# An antibody against a DUF192 domain-containing protein

The antibody covers a mixed surface on its target, a DUF192 domain-containing protein from the Terrabacteria group: exposed hydrophobic side chains on a helix and nearby loops, beside strands bearing polar groups and lysines.

Target sequence: MKEYYLLLGNKKIKIKKASKFLQRLIGLIGKKEFNYGLLFNNCNSIHTFFMRTEIDIIAFDNDNKIIYFKSKVPKNKILKIKNNLKDTSIIELPSNTIKNLNIGDKLTFKSK

Starting antibody Fv: VH: QVQLLESGAELARPGASVKLSCKASGYTFTSFIMQWVRQRPGQGLEWIGAILTYSGDTRYSQKFKGKATLTADTSSSTASMQLSSLASEDSAVYYCARGDYKLDYWGQGTSVTVSS VL: DIQMTQSPSSLSASLGGKVTITCKANQDIDELIAWYQHKPGKGPRLLIYYADELQSGISSRFSGSGSGRDYSFSISNLEPEDAATYYCLQIYTGDKTFGGGTKLEIK

Predicted structure:
């Protein structure tokens, strides 16, 4: 599994890439506590069906520019990002991770 | 080829229980949520509930809490629904369908008749 | 709870014609709606999802539109095989809610 870190202000958050089909289905389903984000490339929708807790999400394009974000996404919902599937990636994050983001901001990732 | 093969018709007395099955083939069973839907005679489609086949976690329509119990057996790729305390209003055709929001494949339906 | 009000409950139309069916939600569902065809003795068939996206393998004679709370589904150039009952489904939450259905008869 490839590991990346997302930089959000002074925070450094471990990101796991959801490359397996099962990882893409499950996401963060069933987890009450976690300290990492889950990255879905080529993904323009997510759902929180069967989630145990609220999550934060960031959607971004192939230039790593934020196109959508939402803090405290409710359980049992679907979110569809109005952007081309192949130009869209989504990160699922622990609740309350997002602070002071703006649409169009560029995300910074660091490889291990 | 994706297929959902449902169990055969059921005839039951009021107060009894029945267990309906839905055998999946042609895809990875644990990669999809399984939904259950019914249609009473002369009525529209009603959602009963869903099961995350990977974990066994379930979610039910409020109307069907206590009426329906959903299970999944990953070794046989079979989802099941038990209907308890049957009454005449439970007479319907019951469908399984795979998916989370796109219910793209459906079983053929199982008829349940509760005789008075 | 999300409620879907589907209209009309039934209608008749001629071959080659066009019909439109509507669904109104009791809250904004952000275009998260799907449309199904159901014929007796068979399982329902997915036609449209995300309000206007055509499912793979489905004829372009089927179309959908709408936003907010108000959604429409149309069948153009009606064929005999289109005789069926049609349902909308809100997919905004995991607690699925179908519309009441529209029975379409072809004259």
């Amino acid at each position: 599994m490839k590991e990346y870190y997302l930089l959000l202000g002074n925070k450094k958050i471990k990101i796991k890439k959801a490359s397996k089909f099962l990882q893409r289905l499950i996401g963060l389903i069933g987890k009450k506590e976690f300290n990492y984000g889950l990255l879905f490339n080529n993904c323009n929708s997510i759902h929180t069906f069967f989630m145990r807790t609220e999550i934060d999400i960031i959607a971004f394009d192939n230039d790593n520019k934020i196109i959508y974000f939402k803090s405290k996404v409710p359980k049992n919902k679907i979110l569809k990002i109005k952007n081309n599937l192949k130009d869209t990636s989504i990160i699922e994050l622990p609740s309350n991770t997002i602070k002071n983001l703006n649409i169009g901001d560029k995300l910074t990732f660091k490889s291990k | 080829q994706v297929q959902l093969l449902e169990s055969g018709a059921e005839l039951a007395r009021p107060g009894a229980s029945v267990k309906l099955s839905c055998k999946a083939s042609g895809y990875t069973f644990t990669s999809f949520i399984m939904q259950w839907v019914r249609q009473r005679p002369g009525q529209g489609l009603e959602w009963i509930g869903a099961i995350l086949t990977y974990s066994g976690d379930t979610r039910y329509s409020q109307k069907f809490k206590g009426k329906a119990t959903l299970t999944a057996d990953t070794s046989s790729s079979t989802a099941s629904m038990q209907l308890s305390s049957l009454a005449s209003e439970d007479s319907a055709v019951y469908y399984c369908a795979r998916g989370d929001y796109k219910l793209d494949y459906w079983g053929q339906g199982t008829s349940v008749t509760v005789s008075s | 709870d999300i409620q879907m009000t589907q209209s009309p409950s039934s209608l008749s139309a001629s071959l080659g014609g066009k019909v439109t069916i509507t669904c109104k939600a009791n809250q904004d569902i952000d275009e998260l709606i799907a449309w199904y065809q159901h014929k007796p003795g068979k399982g329902p068939r997915l036609l449209i999802y995300y309000a206007d996206e055509l499912q793979s393998g489905i004829s372009s004679r089927f179309s959908g539109s709408g936003s907010g709370r108000d959604y429409s589904f149309s069948i153009s150039n009606l064929e005999p095989e289109d005789a069926a009952t049609y349902y909308c489904l809100q997919i905004y939450t995991g607690d699925k809610t179908f519309g009441g259905g529209t029975k379409l008869e072809i004259k």

All structures and outcomes here are computed, and none has been measured. Antibody residues are marked HC (heavy chain) or LC (light chain), and unmarked residues belong to the target. Numbering is sequential along each chain.

## The heavy-chain loops and their neighbours

Problem: What follows from arginine in place of HC Ser31, isoleucine in place of HC Leu52, and leucine in place of both HC Arg59 and LC Ile91?

Solution: The design ranks far below the start. The original residues meet Phe21, Ile29, Phe50, Asn76 and, faintly, Ile78. Leucine cannot make HC Arg59's hydrogen bond to Asn76, but without a reliable pose the cause stays open.

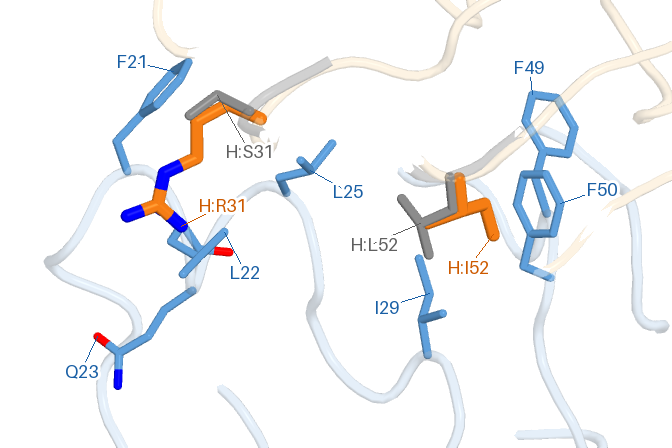
Arginine in place of HC Ser31 and isoleucine in place of HC Leu52, overlaid on the earlier pose, with old side chains gray, new ones orange and target residues including Phe21 and Phe50 blue. Here and below, any dashes link polar atoms that lie close in one sampled model; some don't hold up in repeat predictions, and the text doesn't count them.

Problem: Does alanine in place of HC Ile51, in CDR-H2, matter?

Solution: The rank hardly moves, so the start stays. Either residue only grazes Phe50, although HC Arg59 and LC Asp95 each lose a contact with Asn76.

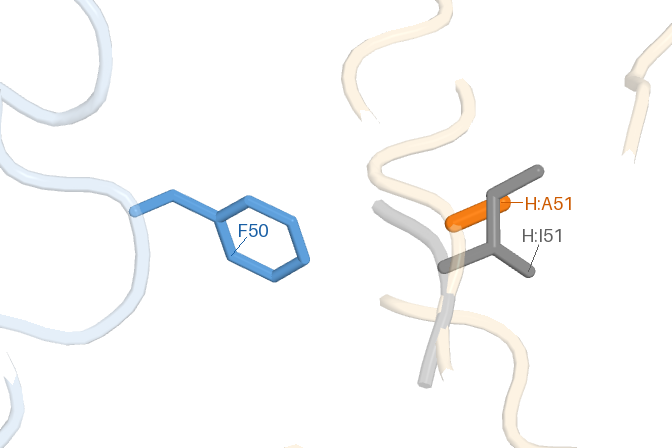
Alanine in place of HC Ile51, beside Phe50.

Problem: How does the antibody fare with tryptophan in place of HC Leu52, aspartate in place of HC Tyr54, proline in place of HC Asp100 and isoleucine in place of LC Leu32?

Solution: Predicted affinity falls steeply, and no dependable pose emerges. Possible costs include HC Tyr54's packing against Leu22 and Ile26, and HC Asp100's hydrogen bond to His47.

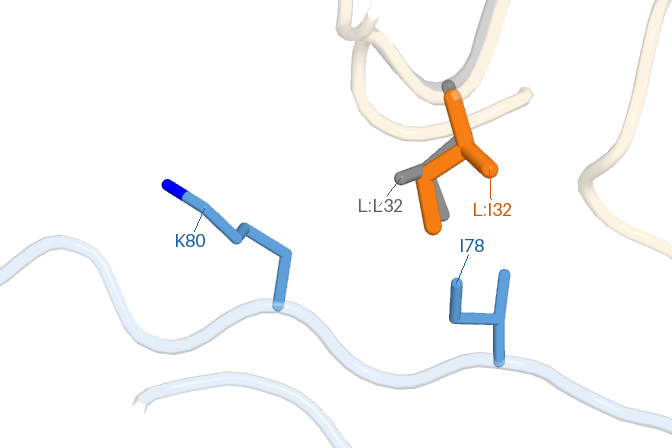
Isoleucine in place of LC Leu32, overlaid on the earlier pose near Ile78 and Lys80.

Problem: What about histidine in place of HC Arg59, valine in place of HC Tyr101, lysine in place of LC Glu53 and glutamate in place of LC Asp95?

Solution: This set is expected to hurt greatly, and its placement is uncertain. It alters two hydrogen-bond partners of Asn76, removes a ring from Ile78 and puts positive charge near Lys80, any of which might contribute.

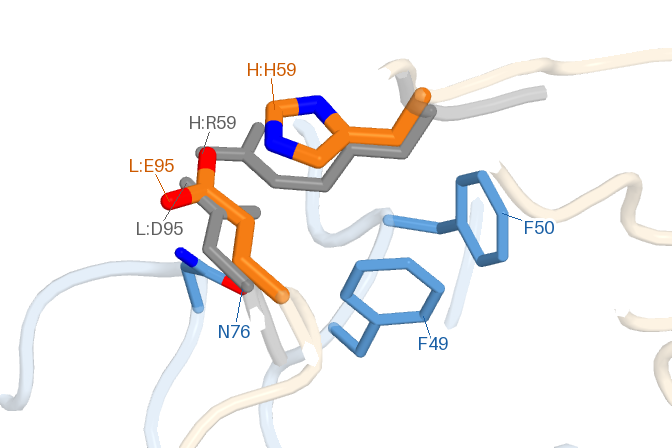
Histidine in place of HC Arg59 and glutamate in place of LC Asp95, with Phe49, Phe50 and Asn76.

## The light chain around Ile78

Problem: What comes of tyrosine in place of HC Ser31, alanine in place of both HC Leu52 and LC Leu32, and phenylalanine in place of LC Tyr50?

Solution: This ranks higher and becomes the best design so far. LC Phe50, lacking the hydroxyl, gives up a hydrogen bond to Ser45 but lies against Ser45, Ile78 and Lys80, while LC Ala32 recedes from Ile78. HC Tyr31 reaches Leu22 and Ile26, whereas serine met Phe21. HC Ala52 leaves Ile29 but keeps Phe50, which HC Ala50 now also meets. Hydrophobic packing may improve, though no single change can be credited.

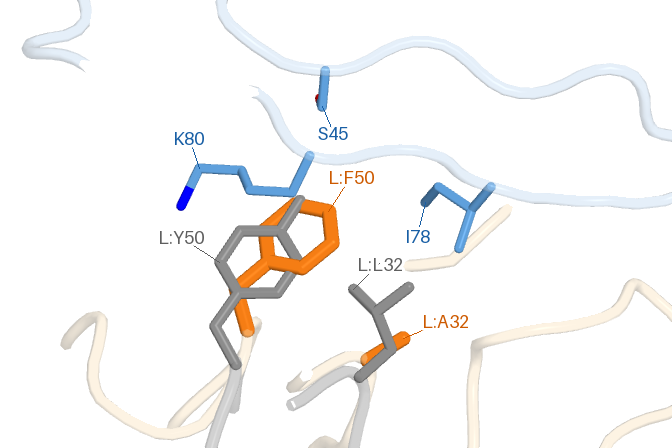
Phenylalanine in place of LC Tyr50 and alanine in place of LC Leu32, with Ser45, Ile78 and Lys80.

Problem: What does serine in place of LC Thr93, in CDR-L3, do?

Solution: Predicted affinity rises, and the change joins the best design so far. Threonine rests against Lys77, while serine only brushes Phe49, Asn76 and Lys77. Neighbouring LC Gly94 gains a backbone hydrogen bond with Asn76, so dropping the methyl group may let the loop settle.

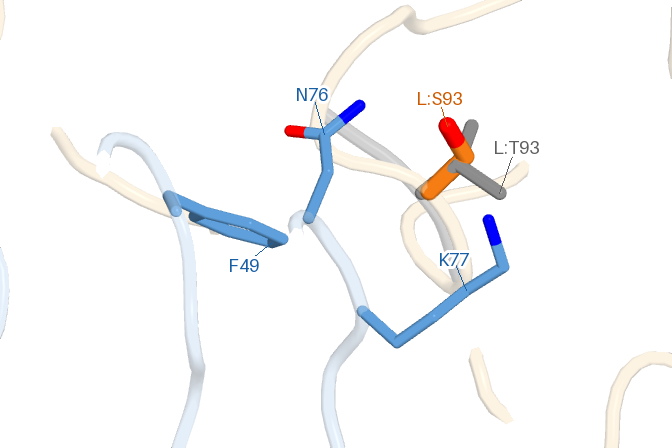
Serine in place of LC Thr93, near Phe49, Asn76 and Lys77.

## The Phe49 and Phe50 patch

Problem: Does threonine in place of HC Ile33, in CDR-H1, make a difference?

Solution: The design ranks about level and is not kept. The smaller, more polar residue holds Phe50 but loses Phe49. A hydrogen bond gained between HC Arg59 and Asn76 may compensate.

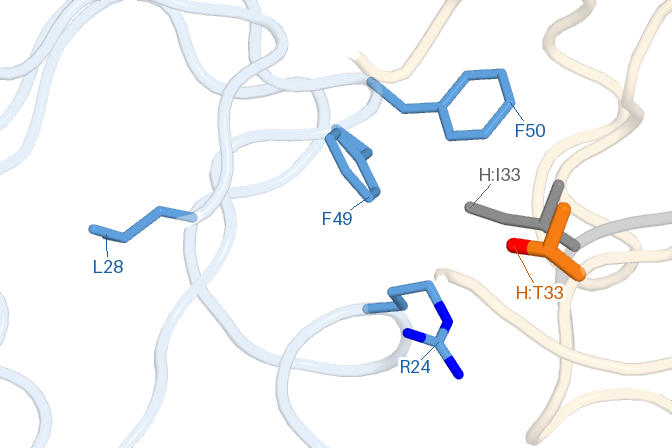
Threonine in place of HC Ile33, near Phe49 and Phe50.

Problem: What if leucine returns in place of HC Ala52?

Solution: Predicted affinity is much the same, and alanine stays. Both contact Phe50, and HC Tyr54 picks up Leu22. Alanine here therefore seems unnecessary for the earlier gain.

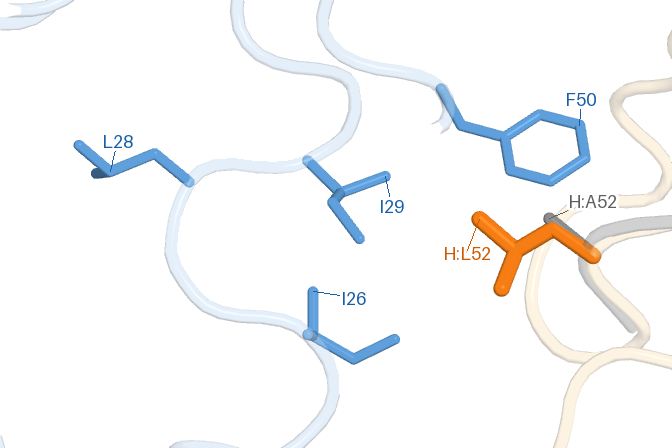
Leucine in place of HC Ala52, near Ile29 and Phe50.

## The strands and Asn76

Problem: How does a design fare with aspartate in place of HC Tyr31, glycine in place of HC Phe32, glutamine in place of LC Phe50 and valine in place of LC Ile91?

Solution: By the model, it is far less likely to bind, and its pose is unresolved. Lost aromatic packing is a plausible cause: in the best design so far, HC Tyr31 meets Phe21, HC Phe32 meets Arg24 and LC Phe50 covers the strands.

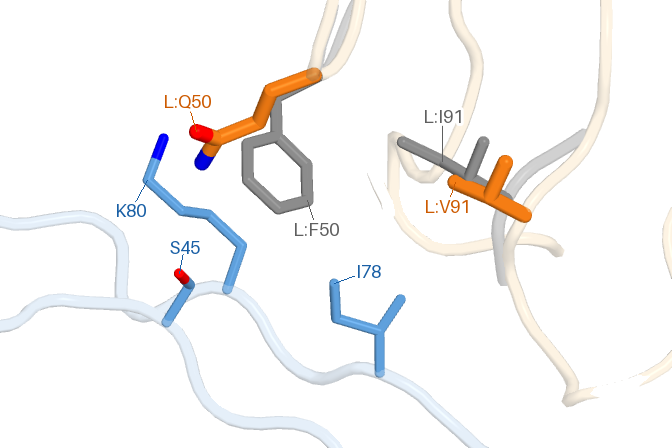
Glutamine in place of LC Phe50 and valine in place of LC Ile91, overlaid on the earlier pose near Ser45, Ile78 and Lys80.

Problem: What happens with valine in place of LC Phe50, in CDR-L2?

Solution: The design ranks far lower, with no trustworthy pose. Valine is hydrophobic too, but probably too short to span Ser45, Ile78 and Lys80 as the ring does.

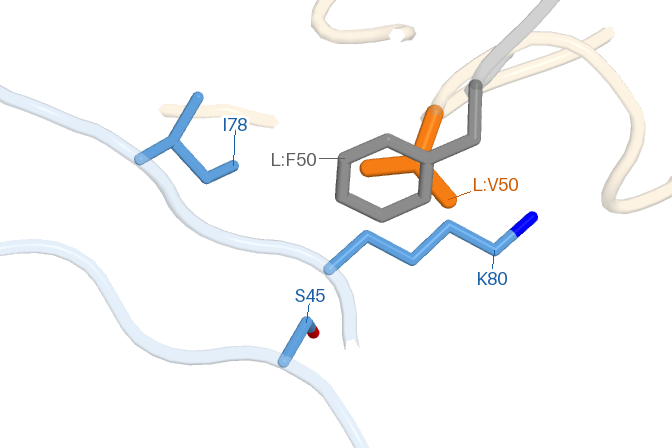
Valine in place of LC Phe50, with Ser45, Ile78 and Lys80.

Problem: What does glutamine in place of HC Arg59, in CDR-H2, do?

Solution: It is expected to make little difference, so arginine remains. Glutamine still lies against Phe50 and hydrogen-bonds to Asn76, suggesting that the positive charge is dispensable.

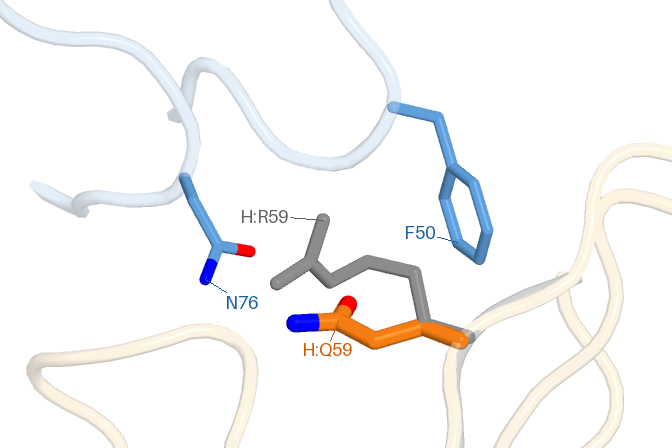
Glutamine in place of HC Arg59, beside Phe50 and Asn76.

Problem: Does glutamate in place of LC Phe50 matter?

Solution: Predicted affinity falls sharply, and the antibody cannot be placed reliably. An acid could in principle pair with Lys80, but that apparently cannot replace a ring over Ser45 and Ile78.

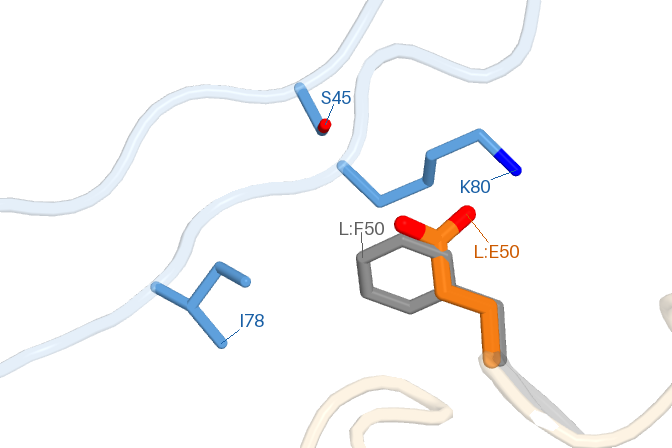
Glutamate in place of LC Phe50, overlaid on the earlier pose near Ser45, Ile78 and Lys80.

Problem: What follows from arginine in place of HC Ile51, leucine in place of HC Ser55, asparagine in place of LC Phe50 and valine in place of LC Lys96?

Solution: Together they are expected to hurt badly, leaving no clear pose. Of the replaced residues, only LC Phe50 makes substantial target contact, so its loss is the leading suspect, though it is not isolated here.

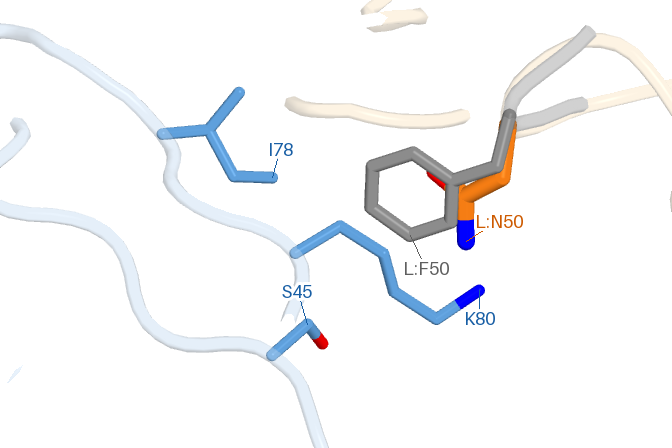
Asparagine in place of LC Phe50, overlaid on the earlier pose near Ser45, Ile78 and Lys80.

## The CDR3 loops and the hydrophobic patch

Problem: What about leucine in place of HC Phe32, aspartate in place of HC Tyr101, lysine in place of LC Glu53 and proline in place of LC Gly94?

Solution: The design ranks much lower, and its contacts cannot be read. At risk are packing against Arg24, HC Tyr101's contacts with Ser45, His47 and Ile78, and LC Glu53's salt bridge to Lys80. Proline, lacking a backbone NH, may also disturb hydrogen bonding to Asn76.

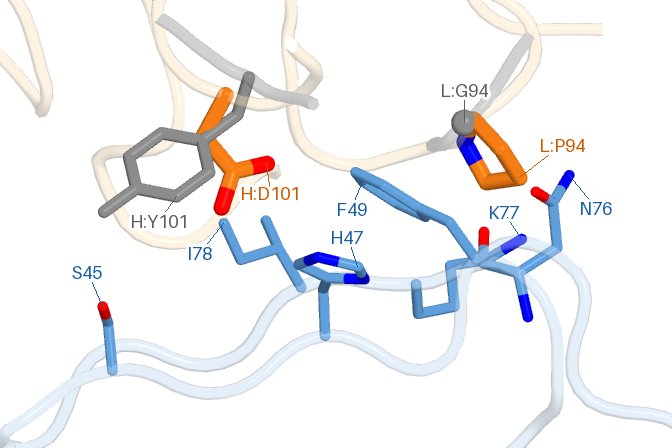
Aspartate in place of HC Tyr101 and proline in place of LC Gly94, overlaid on the earlier pose near Ser45, His47 and Asn76.

Problem: What comes of alanine in place of both HC Ile33 and LC Ser93, threonine in place of LC Glu53 and phenylalanine in place of LC Ile91?

Solution: The model finds binding far less likely and settles on no pose. Thinner cover for Phe49 and Phe50, loss of the Lys80 salt bridge or crowding near Ile78 could each play a part.

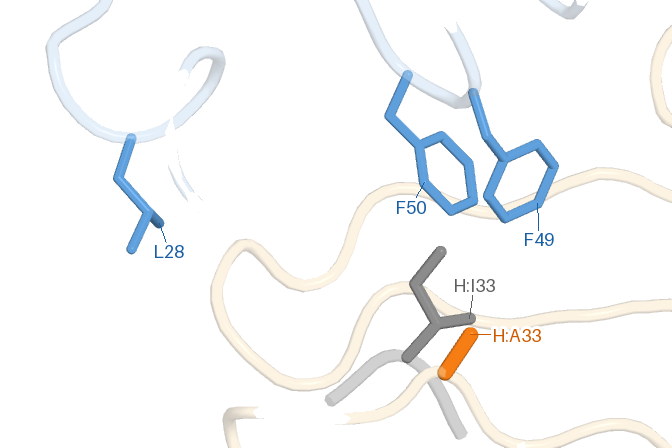
Alanine in place of HC Ile33, near Leu28, Phe49 and Phe50.

Problem: How does valine in place of LC Tyr92, in CDR-L3, fare?

Solution: There is a large fall in predicted affinity, with no credible pose. Tyrosine lies along Lys77 while its backbone hydrogen-bonds to Ile78. Short, branched valine may lose that packing and unsettle the backbone pairing.

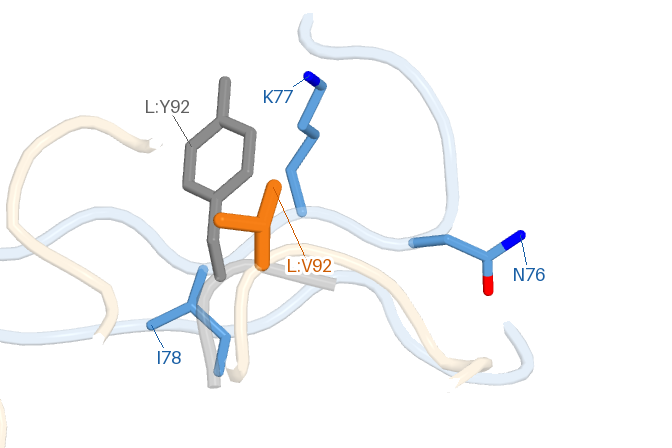
Valine in place of LC Tyr92, with Asn76, Lys77 and Ile78.

Problem: What happens with valine in place of HC Ala52?

Solution: The rank is essentially unchanged, and alanine is kept. Valine contacts Phe50 as alanine and leucine do, so this site appears to accept several aliphatic sizes.

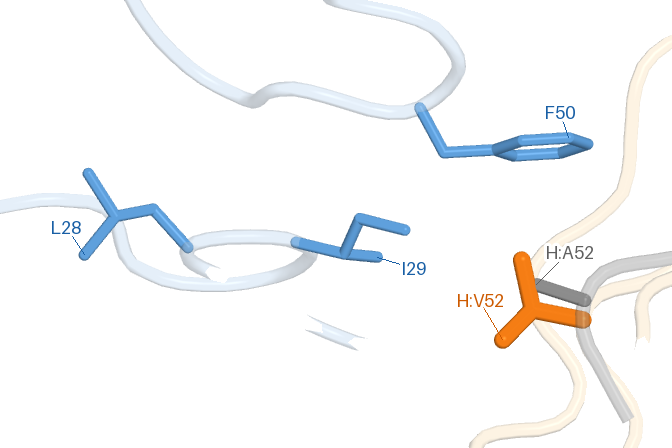
Valine in place of HC Ala52, near Leu28, Ile29 and Phe50.

Problem: What results from leucine in place of HC Tyr31, isoleucine in place of HC Ala50, proline in place of HC Asp57 and glutamate in place of LC Tyr92?

Solution: This design ranks far lower. HC Leu31 keeps Phe21 and adds Leu22 and Leu25, and HC Ile50 and HC Pro57 still meet Phe50. However, the Arg52 salt bridge disappears, as does HC Tyr101's hydrogen bond to Ser45. LC Glu92 retains the backbone bond to Ile78 but leaves Lys77. These losses may outweigh the added packing.

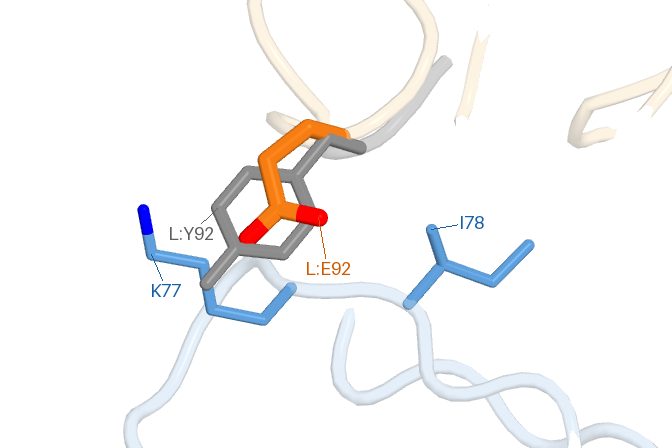
Glutamate in place of LC Tyr92, beside Lys77 and Ile78.

## The whole interface

The best design overall carries HC Tyr31, HC Ala52, LC Ala32, LC Phe50 and LC Ser93. It ranks far above the start, and its interface is predicted with moderate confidence.

Final antibody Fv: VH: QVQLLESGAELARPGASVKLSCKASGYTFTYFIMQWVRQRPGQGLEWIGAIATYSGDTRYSQKFKGKATLTADTSSSTASMQLSSLASEDSAVYYCARGDYKLDYWGQGTSVTVSS VL: DIQMTQSPSSLSASLGGKVTITCKANQDIDEAIAWYQHKPGKGPRLLIYFADELQSGISSRFSGSGSGRDYSFSISNLEPEDAATYYCLQIYSGDKTFGGGTKLEIK

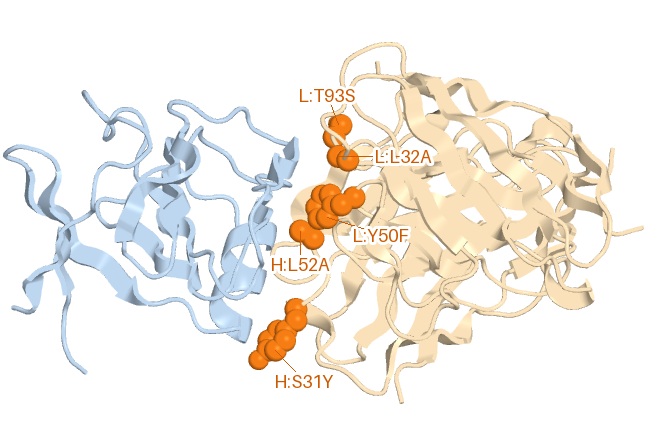
The final complex, with the target pale blue, the antibody pale orange and the side chains that differ from the start as orange spheres.

The predictions most clearly favor an aromatic ring at LC 50, over Ser45, Ile78 and Lys80, and tyrosine at LC 92, along Lys77. They also favor serine at LC 93, beside the LC Gly94 backbone that pairs with Asn76. Around Phe50 there is more freedom: HC 52 accepts alanine, valine or leucine, HC 33 isoleucine or threonine, and HC 59 arginine or glutamine.

Other preferences rest only on modelled contacts or combined changes. These include rings at HC 31, 32 and 54 against the helix, HC Asp100 and HC Tyr101 at His47, and acids facing positive charges: HC Asp57 at Arg52, LC Glu53 at Lys80, and LC Asp30 and LC Glu31 at Lys82. The predictions argue against valine or glutamate at LC 50, valine at LC 92, and stripping several rings or polar partners at once.